Scientist: Which surface of the target, flavin reductase, does this antibody Fv cover?

Colleague: It covers a loop and the helices around it, where hydrophobic side chains lie among acidic residues and arginines. All structures and outcomes here are model predictions, untested by experiment.

Scientist: The target sequence is: MPATRWRTRGGPPVAHTATGPSWRCDACGQDWPCPALRAIPTDAARRATLIPEFSRITRRAIRDLRGRPGGPDPVAVVRRFLWFLPLTDEEARAIALRLR

The starting antibody, numbered sequentially along each chain, is: VH: EVQLVQSGAEVKKPGASVKVSCKASGYTFTGDVTHWVRQAPGQGLEWIGGISLKIDFTKYRRKFQGRVTMTADTSTSTVYMELSSLRSEDTAVYYCTRVMSSVIGRAIDYWGQGTLVTVSS VL: DVQVTQSPSSLSASVGDRVTITCRSSQSLINYKGANVLSWYLHKPGKAPQLLIYGASTRASGVPDRFSGSGSGTDFTLTISSLQPEDFATYYCLQQRSLPGTFGQGTKVEIK

The first round is heavy I55M. What happens?

Colleague: Heavy Ile55 rests against target Glu91 and Ile95, and its backbone hydrogen-bonds to target Arg98. Compared with the parent sequence, meaning the best design so far, the predicted effect is strongly negative. No reliable pose emerges, but flexible methionine may fit less snugly than branched isoleucine.

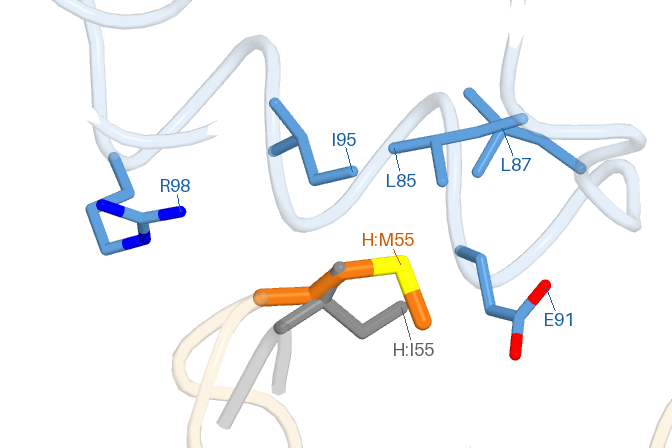
Heavy I55M is shown near target Glu91 and Ile95, with the old side chain gray, the new one orange and target residues blue. The close-ups each come from a single predicted structure, whose polar contacts are dashed; the text goes by what most predictions agree on, which may be fewer bonds.

Scientist: What about heavy I55W with light S98Q?

Colleague: This replaces the same isoleucine, along with light Ser98, which grazes target Glu90. The pair has a large negative predicted effect and leaves the docking uncertain. Tryptophan may be too bulky, though either mutation could be responsible.

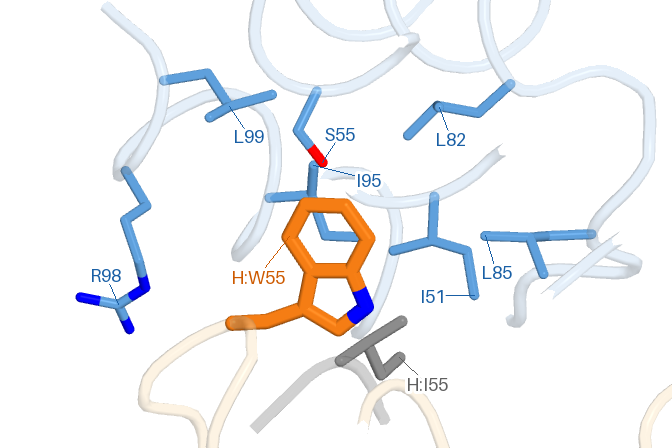
Heavy I55W is shown with target Ile51, Leu85, Ile95 and Arg98.

Scientist: How does light Y32R fare?

Colleague: Light Tyr32 lies against target Arg79 and hydrogen-bonds to the backbone of target Leu85. The prediction is sharply negative, with no dependable pose. Trading the ring for a positive charge beside an arginine plausibly costs packing and adds repulsion.

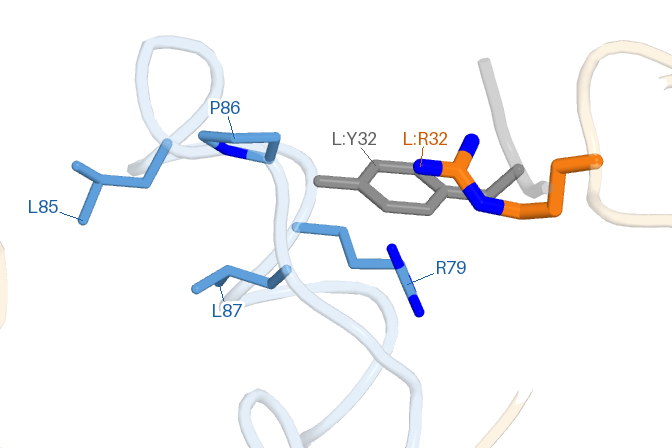
Light Y32R appears beside target Arg79 and Leu85.

Scientist: And heavy R106S with light L99V?

Colleague: Heavy Arg106 touches target Thr88 and forms a salt bridge with Glu91. Light Leu99 meets target Glu90 through packing and a hydrogen bond from its own backbone. The predicted effect is about neutral, so the parent sequence stays.

The pose shifts. Heavy Ser106 has no lasting contact, while light Val99 still touches target Glu90. Heavy Val33 now packs against target Glu91, and heavy His35 and Ser52 hydrogen-bond to target Glu90 and Glu91, respectively. These gains may offset the losses, which include heavy Phe57's contact with target Glu91 and light Arg97's salt bridge to target Asp89.

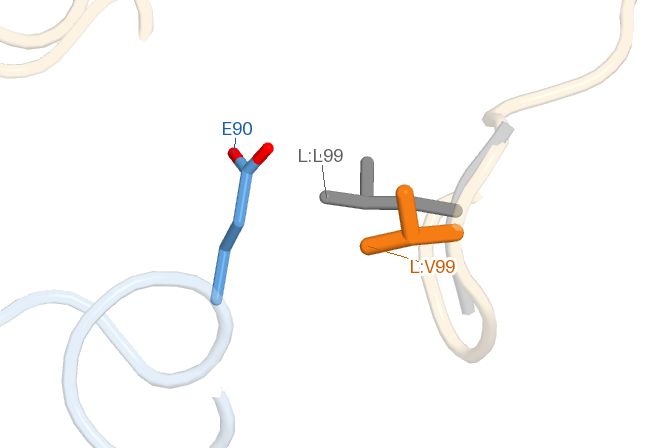
Light L99V is shown by target Glu90, with the old binder overlaid on the new pose.

Scientist: What does light L99F do?

Colleague: It puts a ring in place of the leucine against target Glu90, and the predicted effect is heavily negative. Without a trustworthy pose the cause is unclear, though phenylalanine adds bulk while offering the nearby acids no hydrogen-bonding group.

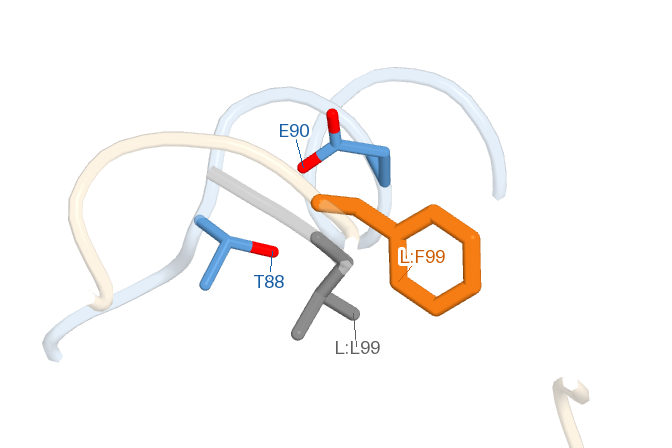
Light L99F is overlaid on the parent pose near target Thr88 and Glu90.

Scientist: Suppose light Y32D and light L99K come together?

Colleague: Those replace the tyrosine on target Arg79 and the leucine on target Glu90. The predicted effect is very negative, and no clear pose forms. The new charges look complementary to the target, but apparently cannot make up for what one or both old side chains provide.

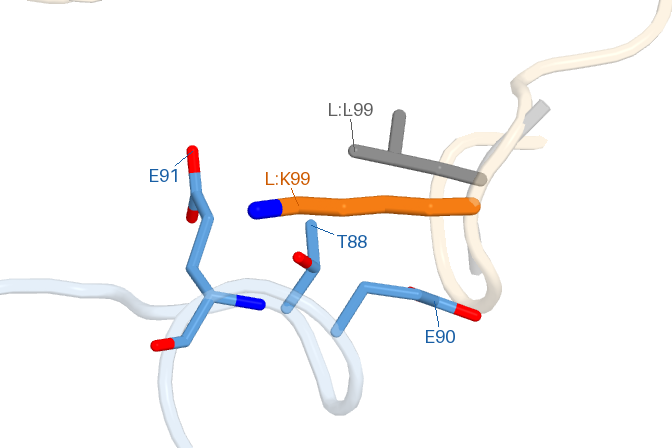
Light L99K is overlaid on the parent pose near target Glu90 and Glu91.

Scientist: What comes of heavy I55K?

Colleague: Exchanging the isoleucine on target Glu91 and Ile95 for lysine has a large negative predicted effect. The placement is unreliable, but a charge probably sits poorly among target Leu85, Leu87 and Ile95, even with a glutamate nearby.

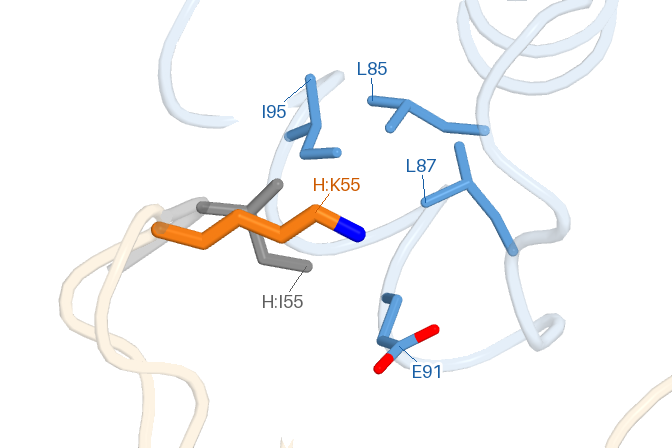
Heavy I55K is overlaid on the parent pose among target Leu85, Leu87, Glu91 and Ile95.

Scientist: And heavy I55Q with light S98T?

Colleague: The isoleucine contacts target Glu91 and Ile95, while the serine just brushes target Glu90. Here the predicted effect is negative, again without a settled pose. Glutamine may be too polar for the site, although this round cannot separate the mutations.

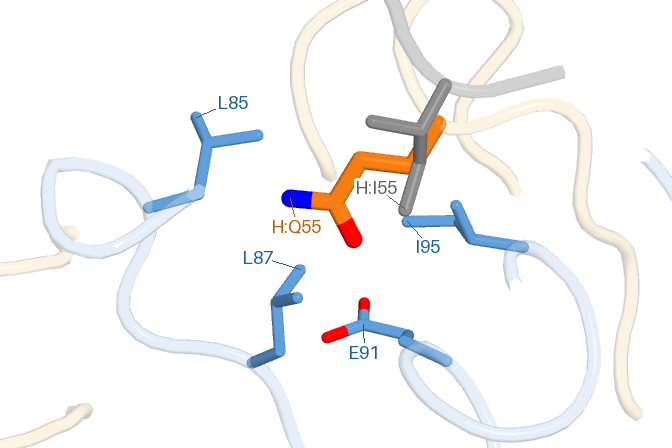
Heavy I55Q is overlaid on the parent pose beside target Glu91 and Ile95.

Scientist: How about light Y32E with light L99Y?

Colleague: The old tyrosine engages target Arg79 and Leu85, and the leucine engages target Glu90. Together the mutations are predicted to be strongly negative, with no credible pose. Loss of the ring at light position 32 would fit the earlier rounds, but its share is not isolated.

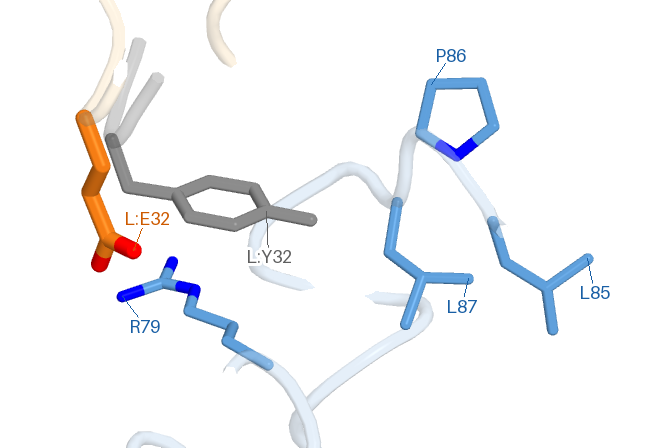
Light Y32E is overlaid on the parent pose near target Arg79 and Leu85.

Scientist: What happens with heavy F57I?

Colleague: Heavy Phe57 spreads across target Glu90, Glu91 and Ala94. The predicted effect is steeply negative, and the docking is unresolved. Isoleucine is also hydrophobic, but it probably cannot cover this stretch of helix as a flat ring does.

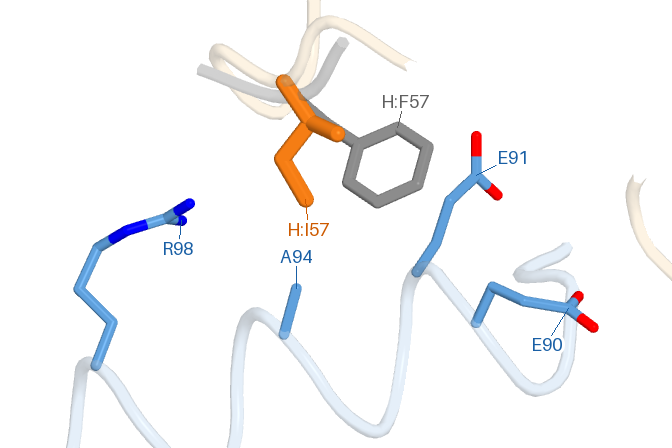
Heavy F57I is overlaid on the parent pose beside target Glu90, Glu91 and Ala94.

Scientist: And heavy D56G with heavy S102T?

Colleague: The backbone of heavy Asp56 hydrogen-bonds to target Arg98, and heavy Ser102 skims target Pro86. A large negative effect is predicted, with no reliable pose. Glycine keeps the backbone atoms but might loosen the CDR-H2 loop, though the pair alone cannot establish that.

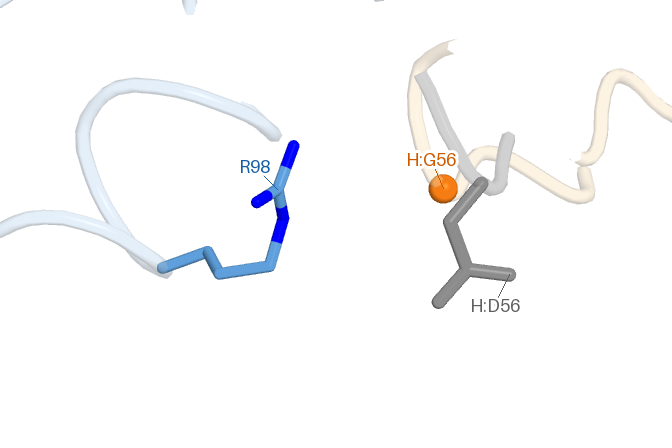
Heavy D56G is shown with target Arg98.

Scientist: What about light L99R?

Colleague: The leucine against target Glu90 becomes arginine, and the predicted effect is strongly negative. There are no dependable contacts to explain it, but nearby acids seem insufficient to make a long, positive side chain fit.

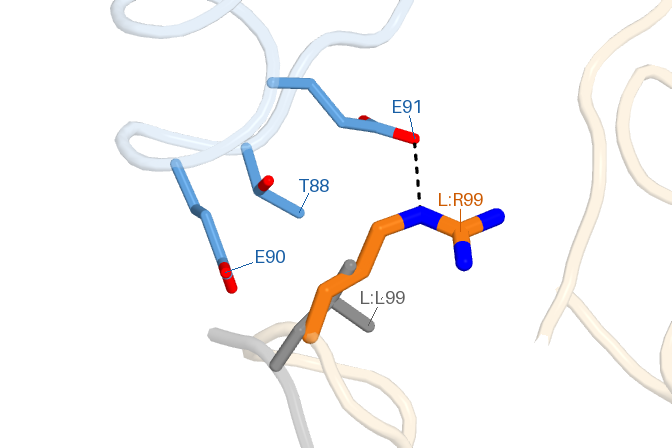
Light L99R appears with target Thr88, Glu90 and Glu91.

Scientist: How does heavy R106N turn out?

Colleague: This removes the arginine that touches target Thr88 and pairs with Glu91. The prediction is very negative and the pose uncertain. Losing the salt bridge is a plausible cause, since the tolerated serine at this position comes with another mutation and a rearranged interface.

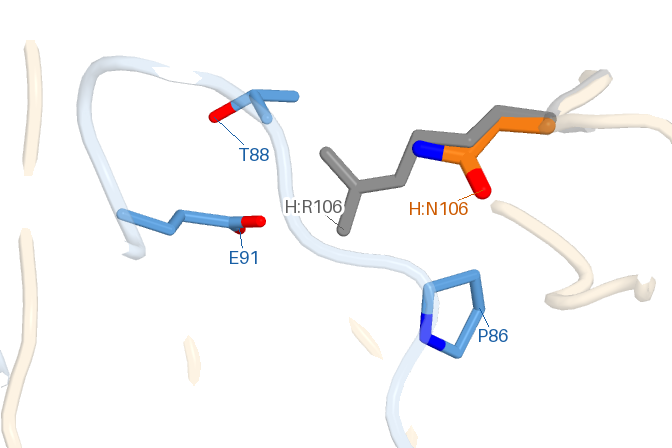
Heavy R106N is overlaid on the parent pose near target Thr88 and Glu91.

Scientist: And light R97D?

Colleague: Light Arg97 forms a salt bridge with target Asp89. Reversing its charge has a large negative predicted effect and yields no convincing pose. The earlier shifted pose manages without this bridge, so repulsion between the aspartates may add to the loss.

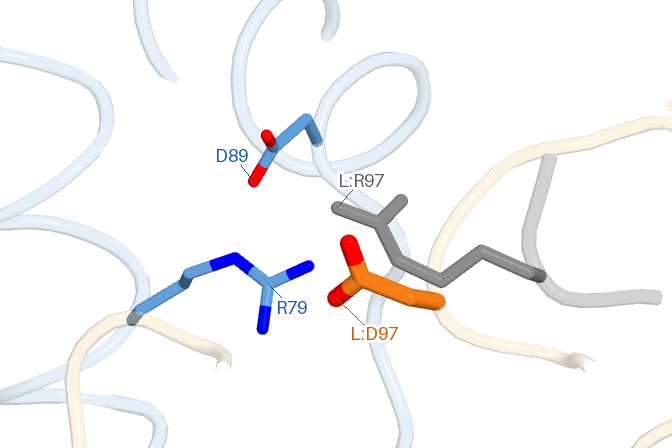
Light R97D is shown with target Arg79 and Asp89.

Scientist: What does heavy K54L do?

Colleague: Heavy Lys54 leans on target Ala48 and Ile51. The predicted effect is positive, and this variant becomes the parent sequence. Leucine keeps those contacts and also reaches target Leu85. These partners are all nonpolar, so they probably suit a side chain that packs without bringing a charge.

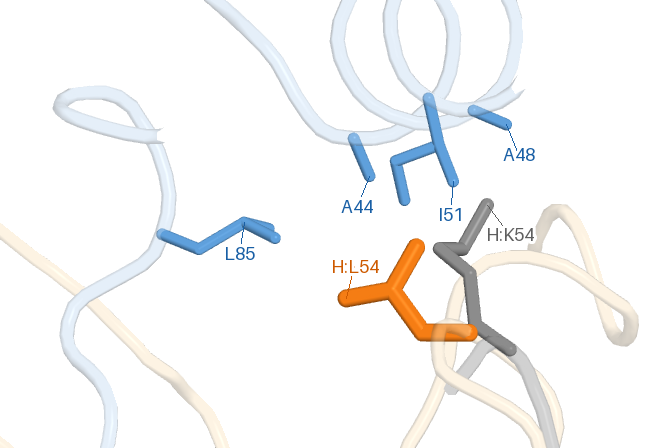
Heavy K54L appears among target Ala48, Ile51 and Leu85.

Scientist: How about heavy G31V on that parent sequence?

Colleague: Heavy Gly31 scarcely reaches target Ala44 and Ala48. The predicted effect is essentially neutral, so the mutation is not kept. Valine settles against target Ala44, but heavy Leu54 loses touch with target Leu85, and the changes may cancel.

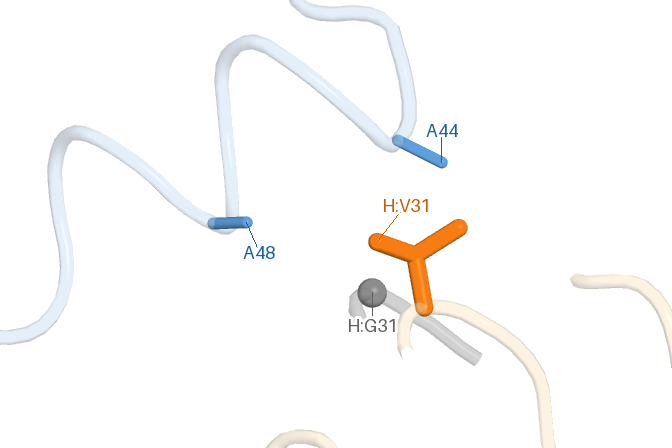
Heavy G31V is shown by target Ala44 and Ala48.

Scientist: And heavy S101L with light L99Y?

Colleague: Heavy Ser101 sits against target Pro86. In this parent sequence, light Leu99 touches target Thr88 and Glu90, with its backbone hydrogen-bonded to the latter. The pair has a positive predicted effect, and both mutations carry forward.

Heavy Leu101 stays on target Pro86, while light Tyr99 contacts target Thr88 and Glu91 and hydrogen-bonds to Glu91. Leucine may cover the proline better, and tyrosine offers a hydroxyl that phenylalanine lacks, but neither can be credited alone. The result also suggests that light Y32E is the main trouble in the earlier pairing with light L99Y.

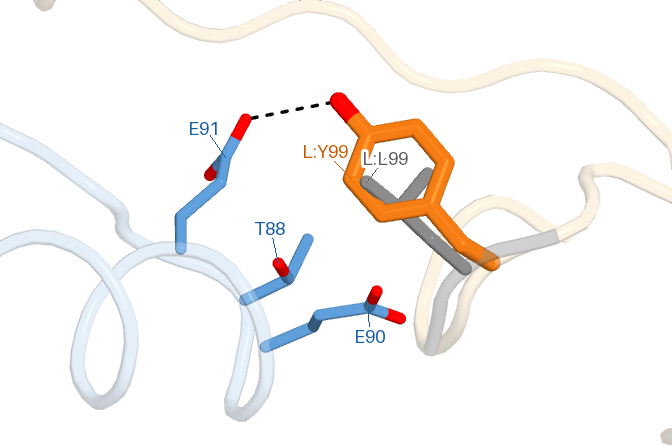
Light L99Y appears beside target Thr88, Glu90 and Glu91.

Scientist: What about heavy S102T by itself?

Colleague: The serine makes only glancing contact with target Pro86. The predicted effect is positive, so threonine joins the parent sequence. It merely brushes target Arg47, Phe84 and Pro86, which explains little. Light Lys33 gains a hydrogen bond to the backbone of target Leu85, so the benefit may be indirect. This points toward heavy D56G as the problem in the earlier pair, although the parent sequences differ.

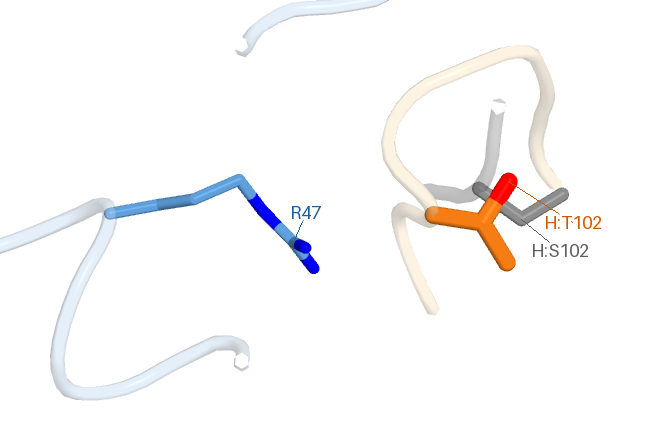
Heavy S102T is shown near target Arg47.

Scientist: Which design is best overall?

Colleague: The one carrying heavy K54L, S101L and S102T with light L99Y. It is predicted to be far better than the start, and its interface is modelled with confidence. Its sequence is: VH: EVQLVQSGAEVKKPGASVKVSCKASGYTFTGDVTHWVRQAPGQGLEWIGGISLLIDFTKYRRKFQGRVTMTADTSTSTVYMELSSLRSEDTAVYYCTRVMLTVIGRAIDYWGQGTLVTVSS VL: DVQVTQSPSSLSASVGDRVTITCRSSQSLINYKGANVLSWYLHKPGKAPQLLIYGASTRASGVPDRFSGSGSGTDFTLTISSLQPEDFATYYCLQQRSYPGTFGQGTKVEIK

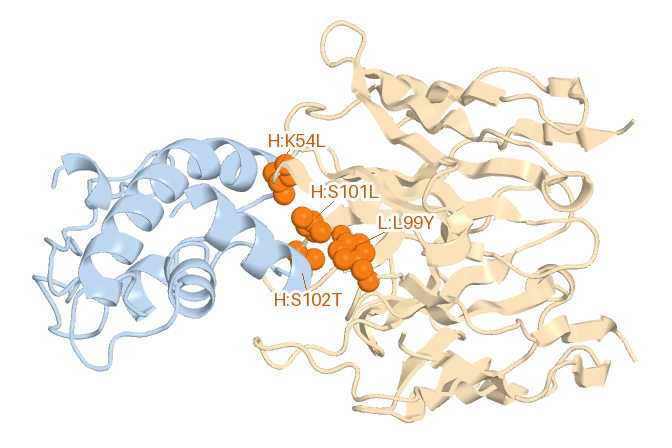
The whole final complex is shown with the target pale blue, the binder pale orange and side chains that differ from the start as orange spheres.

Scientist: So what does this target want from a binder?

Colleague: The predictions favor closely fitted hydrophobic side chains in heavy CDR-H2: Leu54 on target Ala48 and Ile51, Ile55 on target Glu91 and Ile95, and the Phe57 ring across target Glu90, Glu91 and Ala94. The backbones of heavy Ile55 and Asp56 hold target Arg98.

Along the target's loop, they favor light Tyr32 and Lys33 for hydrogen bonds to its backbone, with threonine at heavy position 102. Heavy Leu101 on target Pro86 and light Tyr99 on target Thr88 and Glu91 are supported as a pair. Positive side chains meet the acidic patch, with light Arg97 at target Asp89, heavy Lys59 at target Glu90 and heavy Arg106 at target Glu91.

The predictions argue against replacing heavy Ile55, removing the rings of heavy Phe57 or light Tyr32, making light Arg97 acidic, changing heavy Arg106 to asparagine, and probably putting glycine at heavy position 56. They also disfavor phenylalanine or arginine at light position 99, where neither a ring nor a complementary charge appears to be enough by itself.